# Reading a minibinder's interface with a DUF2383 protein

Our target was a DUF2383 domain-containing protein, and the site that concerns us was a helical surface, largely hydrophobic, with charged residues nearby. Facing it was a minibinder of 92 residues. Every structure and binding effect here came from computation, not measurement.

The target sequence: METKTTSVLNELIEINNDRIAGFEKAIADIKDENVDLKEIFQRYAAQSRENSQELSALVGAEGGEVETGTSVSGSLHRAWIDVKSVFGGNTRESILSEAERGEDAIKKAYRDALEDPELSSNAREIIGRQQSGVNAAHDEVKVLRDASK

The starting binder: SEEEEKERLEKMKELAKEIQERVFAAAEKKAKELGISEKTVKDFMKIVYEEFEEGLDELDGVTPEQVDKITEILANAMAEILYEEKAKLLAQ

In silico complex, binder last:
Amino acid sequence: METKTTSVLNELIEINNDRIAGFEKAIADIKDENVDLKEIFQRYAAQSRENSQELSALVGAEGGEVETGTSVSGSLHRAWIDVKSVFGGNTRESILSEAERGEDAIKKAYRDALEDPELSSNAREIIGRQQSGVNAAHDEVKVLRDASK
Amino acid sequence: SEEEEKERLEKMKELAKEIQERVFAAAEKKAKELGISEKTVKDFMKIVYEEFEEGLDELDGVTPEQVDKITEILANAMAEILYEEKAKLLAQ
């Protein structure tokens, strides 16, 4: 049964799944000179796994059907990363710029979810807690990207 | 100069248009094979157009061989997305 709360939860599950896929791809593509980013990206992917698991449990508890996939736009974005590699787009700045784009998207998704007045108080509490970690990751990526210029 | 910058931008837009048209044509062919509507293809292509708007500067100096490779990457990604869309429709 789909409610406004389960719809919002599933949107956040989908973008967390996109985030996991995006960081796993980035980790796979990283060369030795950027190995420090692997551990950072692994932490962000793990964060999104925990977020997705927690949100999925709540959808299931409300009798909803849990989102298991990624978005079309996430899939095309990851293909665009491969496009950039055709002309040498695997620099540290490029890697961090693409990461920041993804972090901007999930930060916006969490903000939009919390502004929805129909969101249940239990979902709002969970999403708000997760938002703190999402915002922290966004700020960390921005600092790293700014330093890479 | 402003004239040199304008010519560079127009060349990059021309390359983007060529790639986009080839990706769209491949996606339409695949969608027809799968029974997926042209509207769905157009909706997905909007995302491709957005990526090109964001990454237009990356096309500066792109060779014909690179155009072909970029087209292949995007066409293959679109084909995978269309297979997933078909699978969702069959599950309904």
């Amino acid at each position: 049964m789909e409610t406004k709360t389960t719809s919002v939860l599933n949107e956040l599950i989908e973008i967390n799944n996109d985030r996991i896929a995006g960081f796993e791809k980035a980790i796979a593509d990283i060369k030795d000179e950027n190995v420090d980013l692997k551990e950072i990206f692994q932490r962000y992917a793990a964060q999104s796994r925990e977020n997705s698991q927690e949100l999925s449990a709540l959808v299931g508890a409300e009798g909803g059907e849990v989102e298991t996939g990624t978005s079309v736009s996430g899939s095309l974005h990851r293909a665009w990363i491969d496009v950039k590699s055709v002309f040498g787009g695997n620099t540290r700045e490029s890697i961090l710029s693409e990461a920041e784009r993804g972090e901007d998207a999930i930060k916006k998704a969490y903000r939009d979810a919390l502004e929805d007045p129909e969101l249940s108080s239990n979902a709002r509490e969970i999403i708000g807690r997760q938002q703190s970690g999402v915002n922290a990751a966004h700020d960390e990526v921005k600092v790293l990207r700014d330093a890479s210029k | 100069s402003e004239e040199e910058e304008k010519e560079r931008l127009e060349k990059m837009k021309e390359l983007a248009k060529e790639i986009q048209e080839r990706v769209f044509a491949a996606a339409e062919k695949k969608a027809k094979e799968l029974g997926i509507s042209e509207k769905t293809v157009k909706d997905f292509m909007k995302i491709v157009y957005e990526e090109f708007e964001e990454g237009l500067d990356e096309l500066d100096g792109v060779t014909p061989e690179q155009v072909d490779k970029i087209t292949e990457i995007l066409a293959n990604a679109m084909a995978e997305i269309l297979y997933e869309e078909k699978a969702k429709l069959l599950a309904q």

Let's get our bearings. The binder presented its second and third helices to the target. At one end, binder Phe44, Ile47, Val48, Met78 and Ile81 gathered around target Val72 and Leu76. In the middle, binder Glu51, Phe52 and Leu74 met target Trp80. At the other end, binder Ile70 and its neighbours covered target Val83, Val86 and Phe87. Each trial changed the running best, which at first was this starting design.

## Trial 1: p.Glu51Met

Carrying p.Glu51Met, the binder was predicted to bind more strongly than the starting design. The glutamate, in helix 2, had hydrogen-bonded to target His77, formed a salt bridge with Arg101 and rested against Trp80. Methionine gave up the polar interactions and settled against target Leu76, His77 and Trp80, while binder Leu74 lost touch with Trp80.

Why might that trade pay? Stripping water from a charged group is costly, so a flexible, nonpolar side chain probably suited these surroundings better. This variant became the running best.

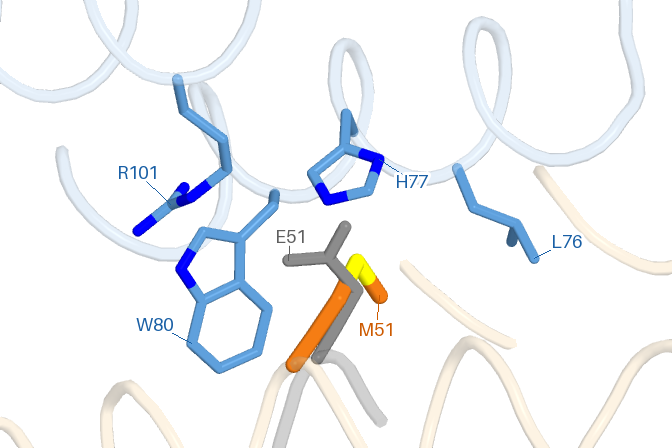
Here is p.Glu51Met, with the old side chain in gray, the new one in orange, and target Leu76, His77, Trp80 and Arg101 in blue. Dashes in these pictures mark polar contacts in a single prediction; the text counts only contacts that most of the models share.

## Trial 2: p.Leu59Val

In silico, the p.Leu59Val variant's affinity declined sharply relative to the running best. Both side chains touched target Phe87 from helix 2, although neighbouring binder Glu58 lost its contact with that ring. That hardly explains so large a drop. Valine is shorter and less comfortable in a helix, so it may have disturbed the binder's own structure. Leucine stayed.

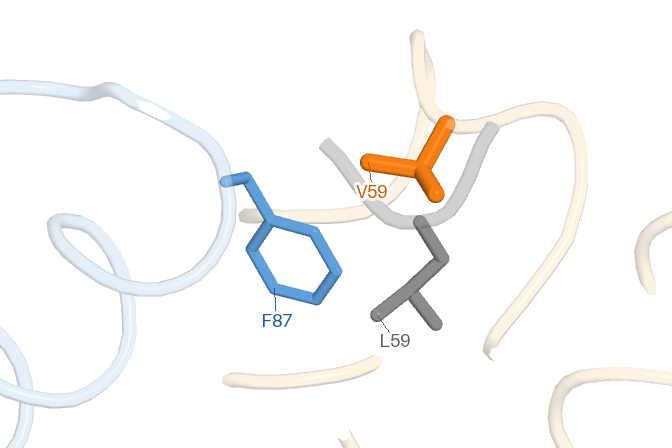
The p.Leu59Val mutation is shown beside target Phe87.

## Trial 3: p.Phe52Met

Within the binder, the p.Phe52Met change did not appreciably alter predicted affinity. Methionine took over the phenylalanine's contact from helix 2 to target Trp80, while binder Leu59 slipped off target Phe87. Apparently a nonpolar chain could stand in for an aromatic ring here. With nothing gained, the running best kept Phe52.

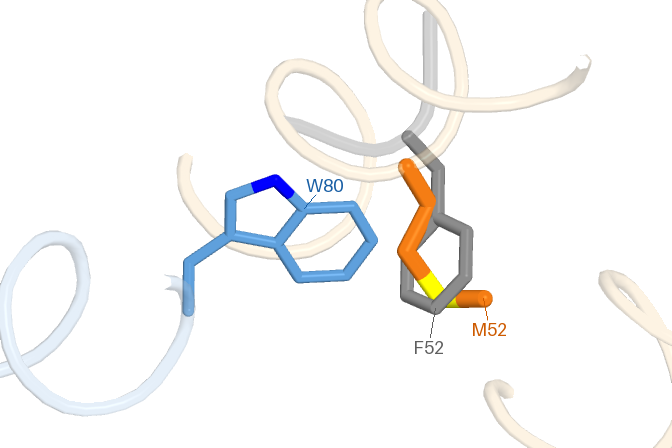
Here we see p.Phe52Met with target Trp80.

## Trial 4: p.Glu58Asp

In the p.Glu58Asp variant, modelled recognition of the target was about as good as in the running best. This mutation shortened a helix 2 side chain while preserving its negative charge, and either residue lay against target Phe87. In this background, the extra reach seemed to matter little, and Glu58 remained.

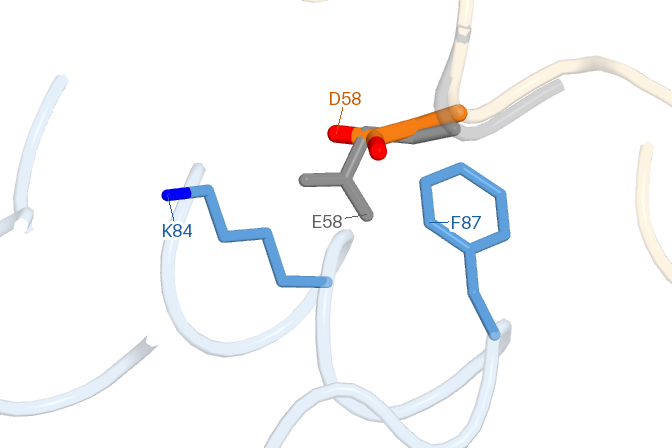
This view shows p.Glu58Asp and target Phe87.

## Trial 5: p.Glu54Asp

The p.Glu54Asp mutation appeared to have essentially no effect on computed binding. Binder Glu54, also in helix 2, had only grazed target Arg101, and the shorter aspartate made no lasting contact with the target. There was presumably little to lose, and the running best was unchanged.

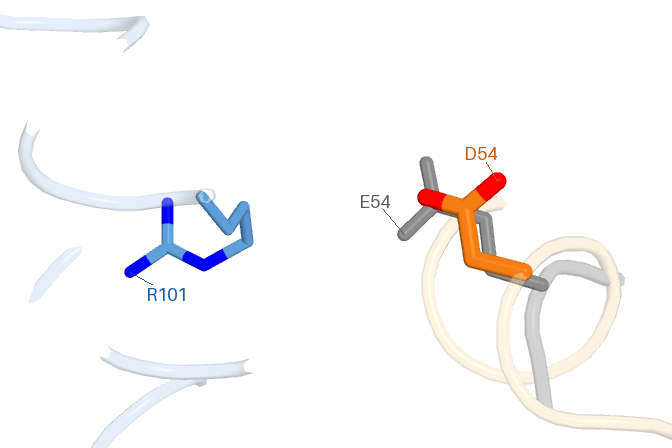
The p.Glu54Asp mutation is drawn with target Arg101.

## Trial 6: p.Lys46Asp

Carrying p.Lys46Asp, the binder was expected to bind much like the running best. Notice that this reversed a charge on helix 2. Neither lysine nor aspartate engaged the target steadily, however, which probably explains why so different a side chain was tolerated. The mutation was not carried forward.

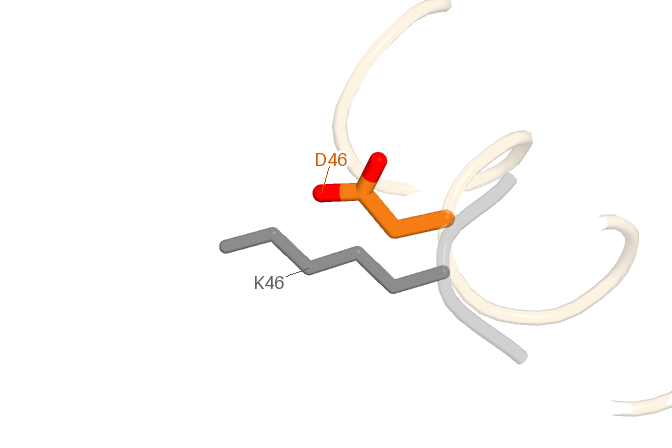
This is p.Lys46Asp, with no target residue near enough to be drawn.

## Trial 7: p.Gly55Arg

In silico, the p.Gly55Arg variant's affinity improved over the running best. Glycine, having no side chain, had merely brushed target Trp80. Arginine reached out from helix 2, lay against target Trp80 and Arg101, and formed a salt bridge with target Glu98. Meanwhile, binder Glu58 gained a hydrogen bond to target Trp80 and a salt bridge with Lys84.

There were possible costs. Binder Arg55 sat near the positive charge of target Arg101, and binder Glu58 near the negative charge of target Glu98. Binder Met51, Leu59 and Ile73 also let go of target His77, Phe87 and Ala79, respectively. The new packing and polar links apparently outweighed all this, and Arg55 joined Met51 in the running best.

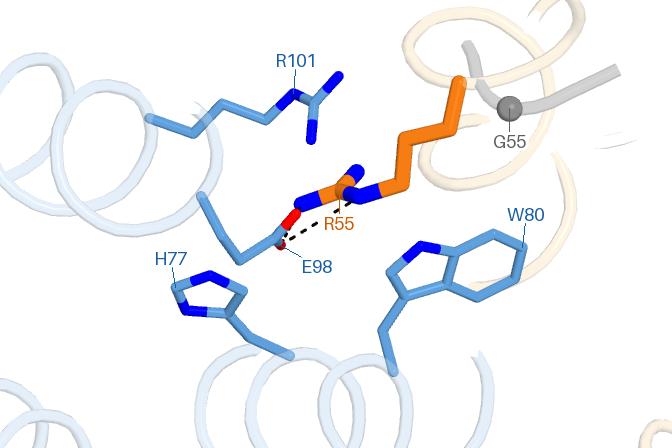
Here is p.Gly55Arg among target His77, Trp80, Glu98 and Arg101.

## Trial 8: p.Arg55Trp

Within the binder, the p.Arg55Trp change greatly decreased predicted affinity. Tryptophan contacted target Trp80 and Lys84 but could not replace the salt bridge to Glu98. Binder Glu58 also lost its hydrogen bond to target Trp80 and its salt bridge with Lys84. A broad, rigid, uncharged ring was probably a poor match for this partly polar patch, and Arg55 stayed.

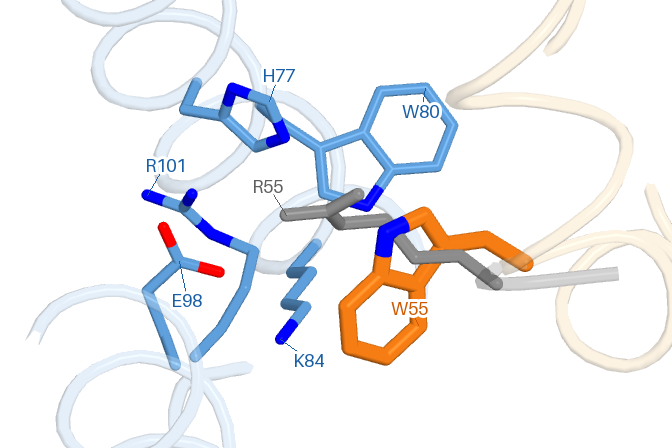
The p.Arg55Trp mutation appears with target His77, Trp80, Lys84, Glu98 and Arg101.

## Trial 9: p.Arg55Met

In the p.Arg55Met variant, computed recognition of the target was poorer than in the running best. Like tryptophan, methionine touched target Trp80 and Lys84, and the same polar links from binder positions 55 and 58 disappeared. This time, though, binder Met51 regained target His77 and binder Ile73 regained target Ala79.

Now compare the two replacements. Methionine's flexibility may have softened the loss, but both results suggested that nonpolar packing could not substitute for arginine's charged tip. The running best again kept Arg55.

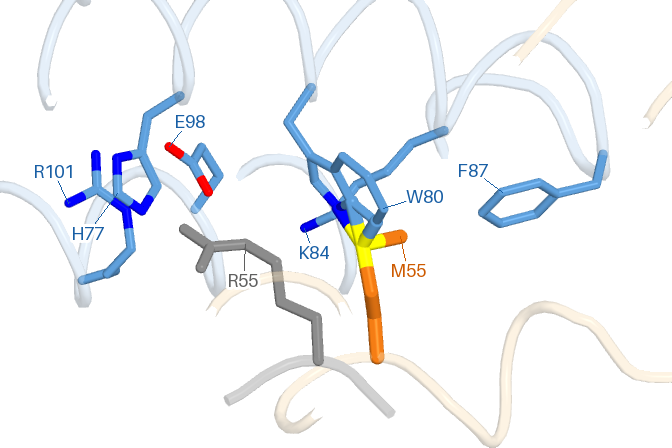
This view places p.Arg55Met among target His77, Trp80, Lys84, Phe87, Glu98 and Arg101.

## Trial 10: p.Ala77Val

The p.Ala77Val mutation appeared to leave predicted binding where it was. Binder Ala77, in helix 3, had only skimmed target Leu76 and Ala79, whereas valine made fuller contact with Ala79. Binder Met51 also picked up target His77, but binder Glu58 lost its salt bridge with target Lys84. The gains and losses may have cancelled, and alanine was retained.

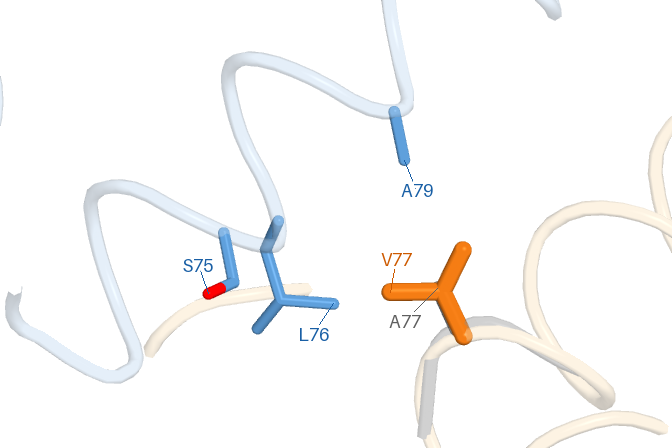
Here we see p.Ala77Val with target Ser75, Leu76 and Ala79.

## Trial 11: p.Gln66Glu

Carrying p.Gln66Glu, the binder was predicted to be about as strong as the running best. The glutamine, in helix 3, had leaned on target Val86 and hydrogen-bonded to its backbone. Glutamate lost that bond but touched both Val86 and Phe87 on the target. The hydrogen bond therefore looked replaceable, though this exchange brought no benefit and was not kept.

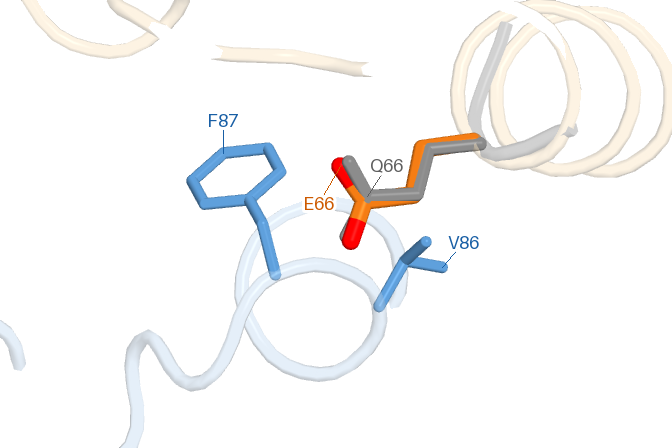
The p.Gln66Glu mutation is shown with target Val86 and Phe87.

## Trial 12: p.Gln66Arg

In silico, the p.Gln66Arg variant's affinity rose above that of the running best. Arginine also gave up the backbone hydrogen bond and rested on target Val86 and Phe87. Since glutamate had done the same, those contacts alone could not explain the gain.

Farther along the interface, target His77 gained packing from binder Met51 and a hydrogen bond from binder Arg55, which also came near the like charge of target Lys84. Binder Glu58 lost its contact with target Phe87 and a salt bridge with Arg101, and binder Lys69 left target Val86. This rearrangement may have helped, as may added positive charge facing an acidic protein, though Arg66 itself formed no salt bridge with the target. The mutation entered the running best.

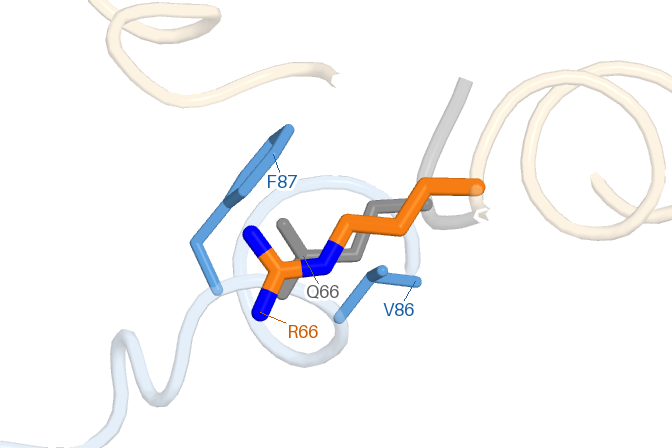
Here is p.Gln66Arg beside target Val86 and Phe87.

## Trial 13: p.Leu59Pro

Within the binder, the p.Leu59Pro change decreased modelled affinity. In the running best, Leu59 now lay against target Trp80 and Phe87, whereas proline held no stable contact with the target. Target His77 also lost its packing with binder Met51 and its hydrogen bond with binder Arg55. A new backbone hydrogen bond from binder Glu54 to target Arg101, and contact between binder Leu74 and target Trp80, evidently did not compensate.

Proline, like valine, is smaller than leucine and less suited to a helix, so both may have weakened local structure. The contacts did not reveal why valine cost more in its earlier background. Leu59 stayed.

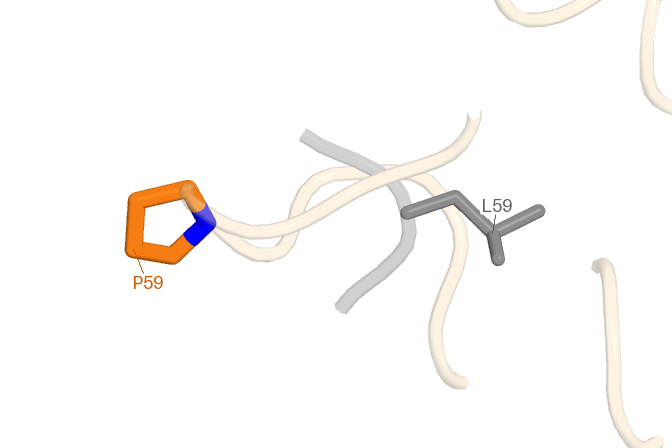
For p.Leu59Pro, the old binder is laid onto the new pose, with no target residue close enough to be drawn.

## Trial 14: p.Met51Trp

In the p.Met51Trp variant, predicted recognition of the target was far poorer than in the running best. Tryptophan still touched target Leu76 and Trp80, but no longer His77. Around it, binder Ile47 lost target Leu76, binder Phe52 lost target Trp80, and binder Arg55 lost its hydrogen bond to target His77.

Binder Glu58 and Leu74 did gain packing against target Trp80, and Glu58 recovered its salt bridge with target Arg101. Even so, the bulky ring seemed to have crowded its neighbours out of place, suggesting that shape mattered here along with hydrophobicity. Met51 was retained.

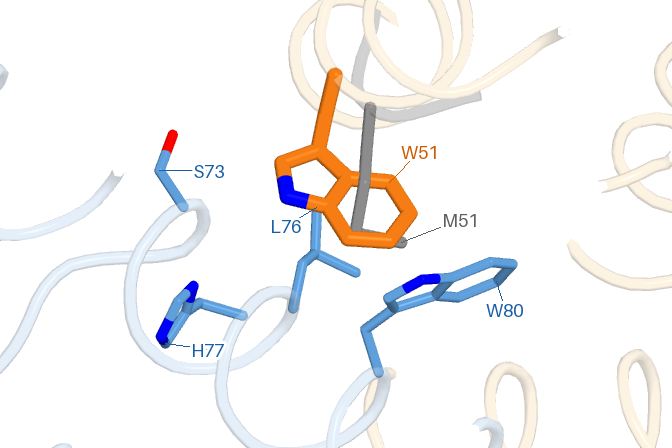
This view shows p.Met51Trp with target Ser73, Leu76, His77 and Trp80.

## Trial 15: p.Ile70Val

The p.Ile70Val mutation appeared to make little difference to computed binding. Although one carbon smaller, valine still reached target Val83 and Phe87 from helix 3, and binder Lys69 regained contact with target Val86. This hydrophobic patch seemed to tolerate a modest trim, but the running best kept Ile70.

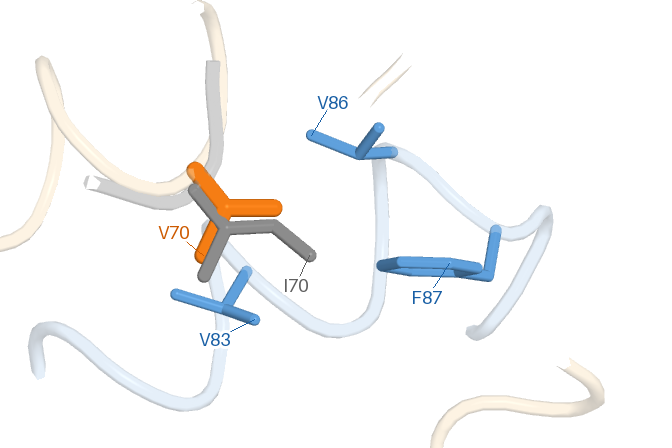
The p.Ile70Val mutation is drawn with target Val83, Val86 and Phe87.

## What this target asked of a binder

The overall best design carried p.Glu51Met/p.Gly55Arg/p.Gln66Arg. It was predicted to bind far better than the starting design, and its interface was modelled with confidence.

Its sequence: SEEEEKERLEKMKELAKEIQERVFAAAEKKAKELGISEKTVKDFMKIVYEMFEERLDELDGVTPERVDKITEILANAMAEILYEEKAKLLAQ

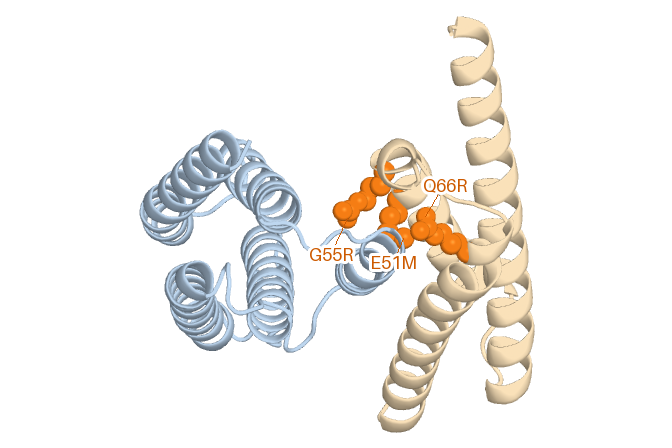
The whole final complex is shown with the target in pale blue, the binder in pale orange, and the side chains that differ from the start as orange spheres.

So what should you take away? The predictions favored a continuous hydrophobic face across two binder helices. Binder Phe44, Ile47, Val48, Met78 and Ile81 covered the region around target Val72 and Leu76, while binder Val62, Ile73 and Leu74 helped cover target Val83 and Phe87, although none of these positions was varied. Binder positions 52 and 70 completed that face and each tolerated a different nonpolar residue. The mutations tried at binder positions 46, 54, 58 and 77 made little predicted difference.

The clearest preferences lay at four binder positions. The predictions favored a flexible, nonpolar methionine at 51, against target Leu76, His77 and Trp80, and an arginine at 55, lying along target Trp80 and pairing with Glu98. They favored a helix-friendly leucine at 59, by target Trp80 and Phe87, and an arginine at 66, over target Val86 and Phe87. They argued against tryptophan at 51 or 55, against trading the charge at 55 for nonpolar packing alone, and against valine or proline at 59.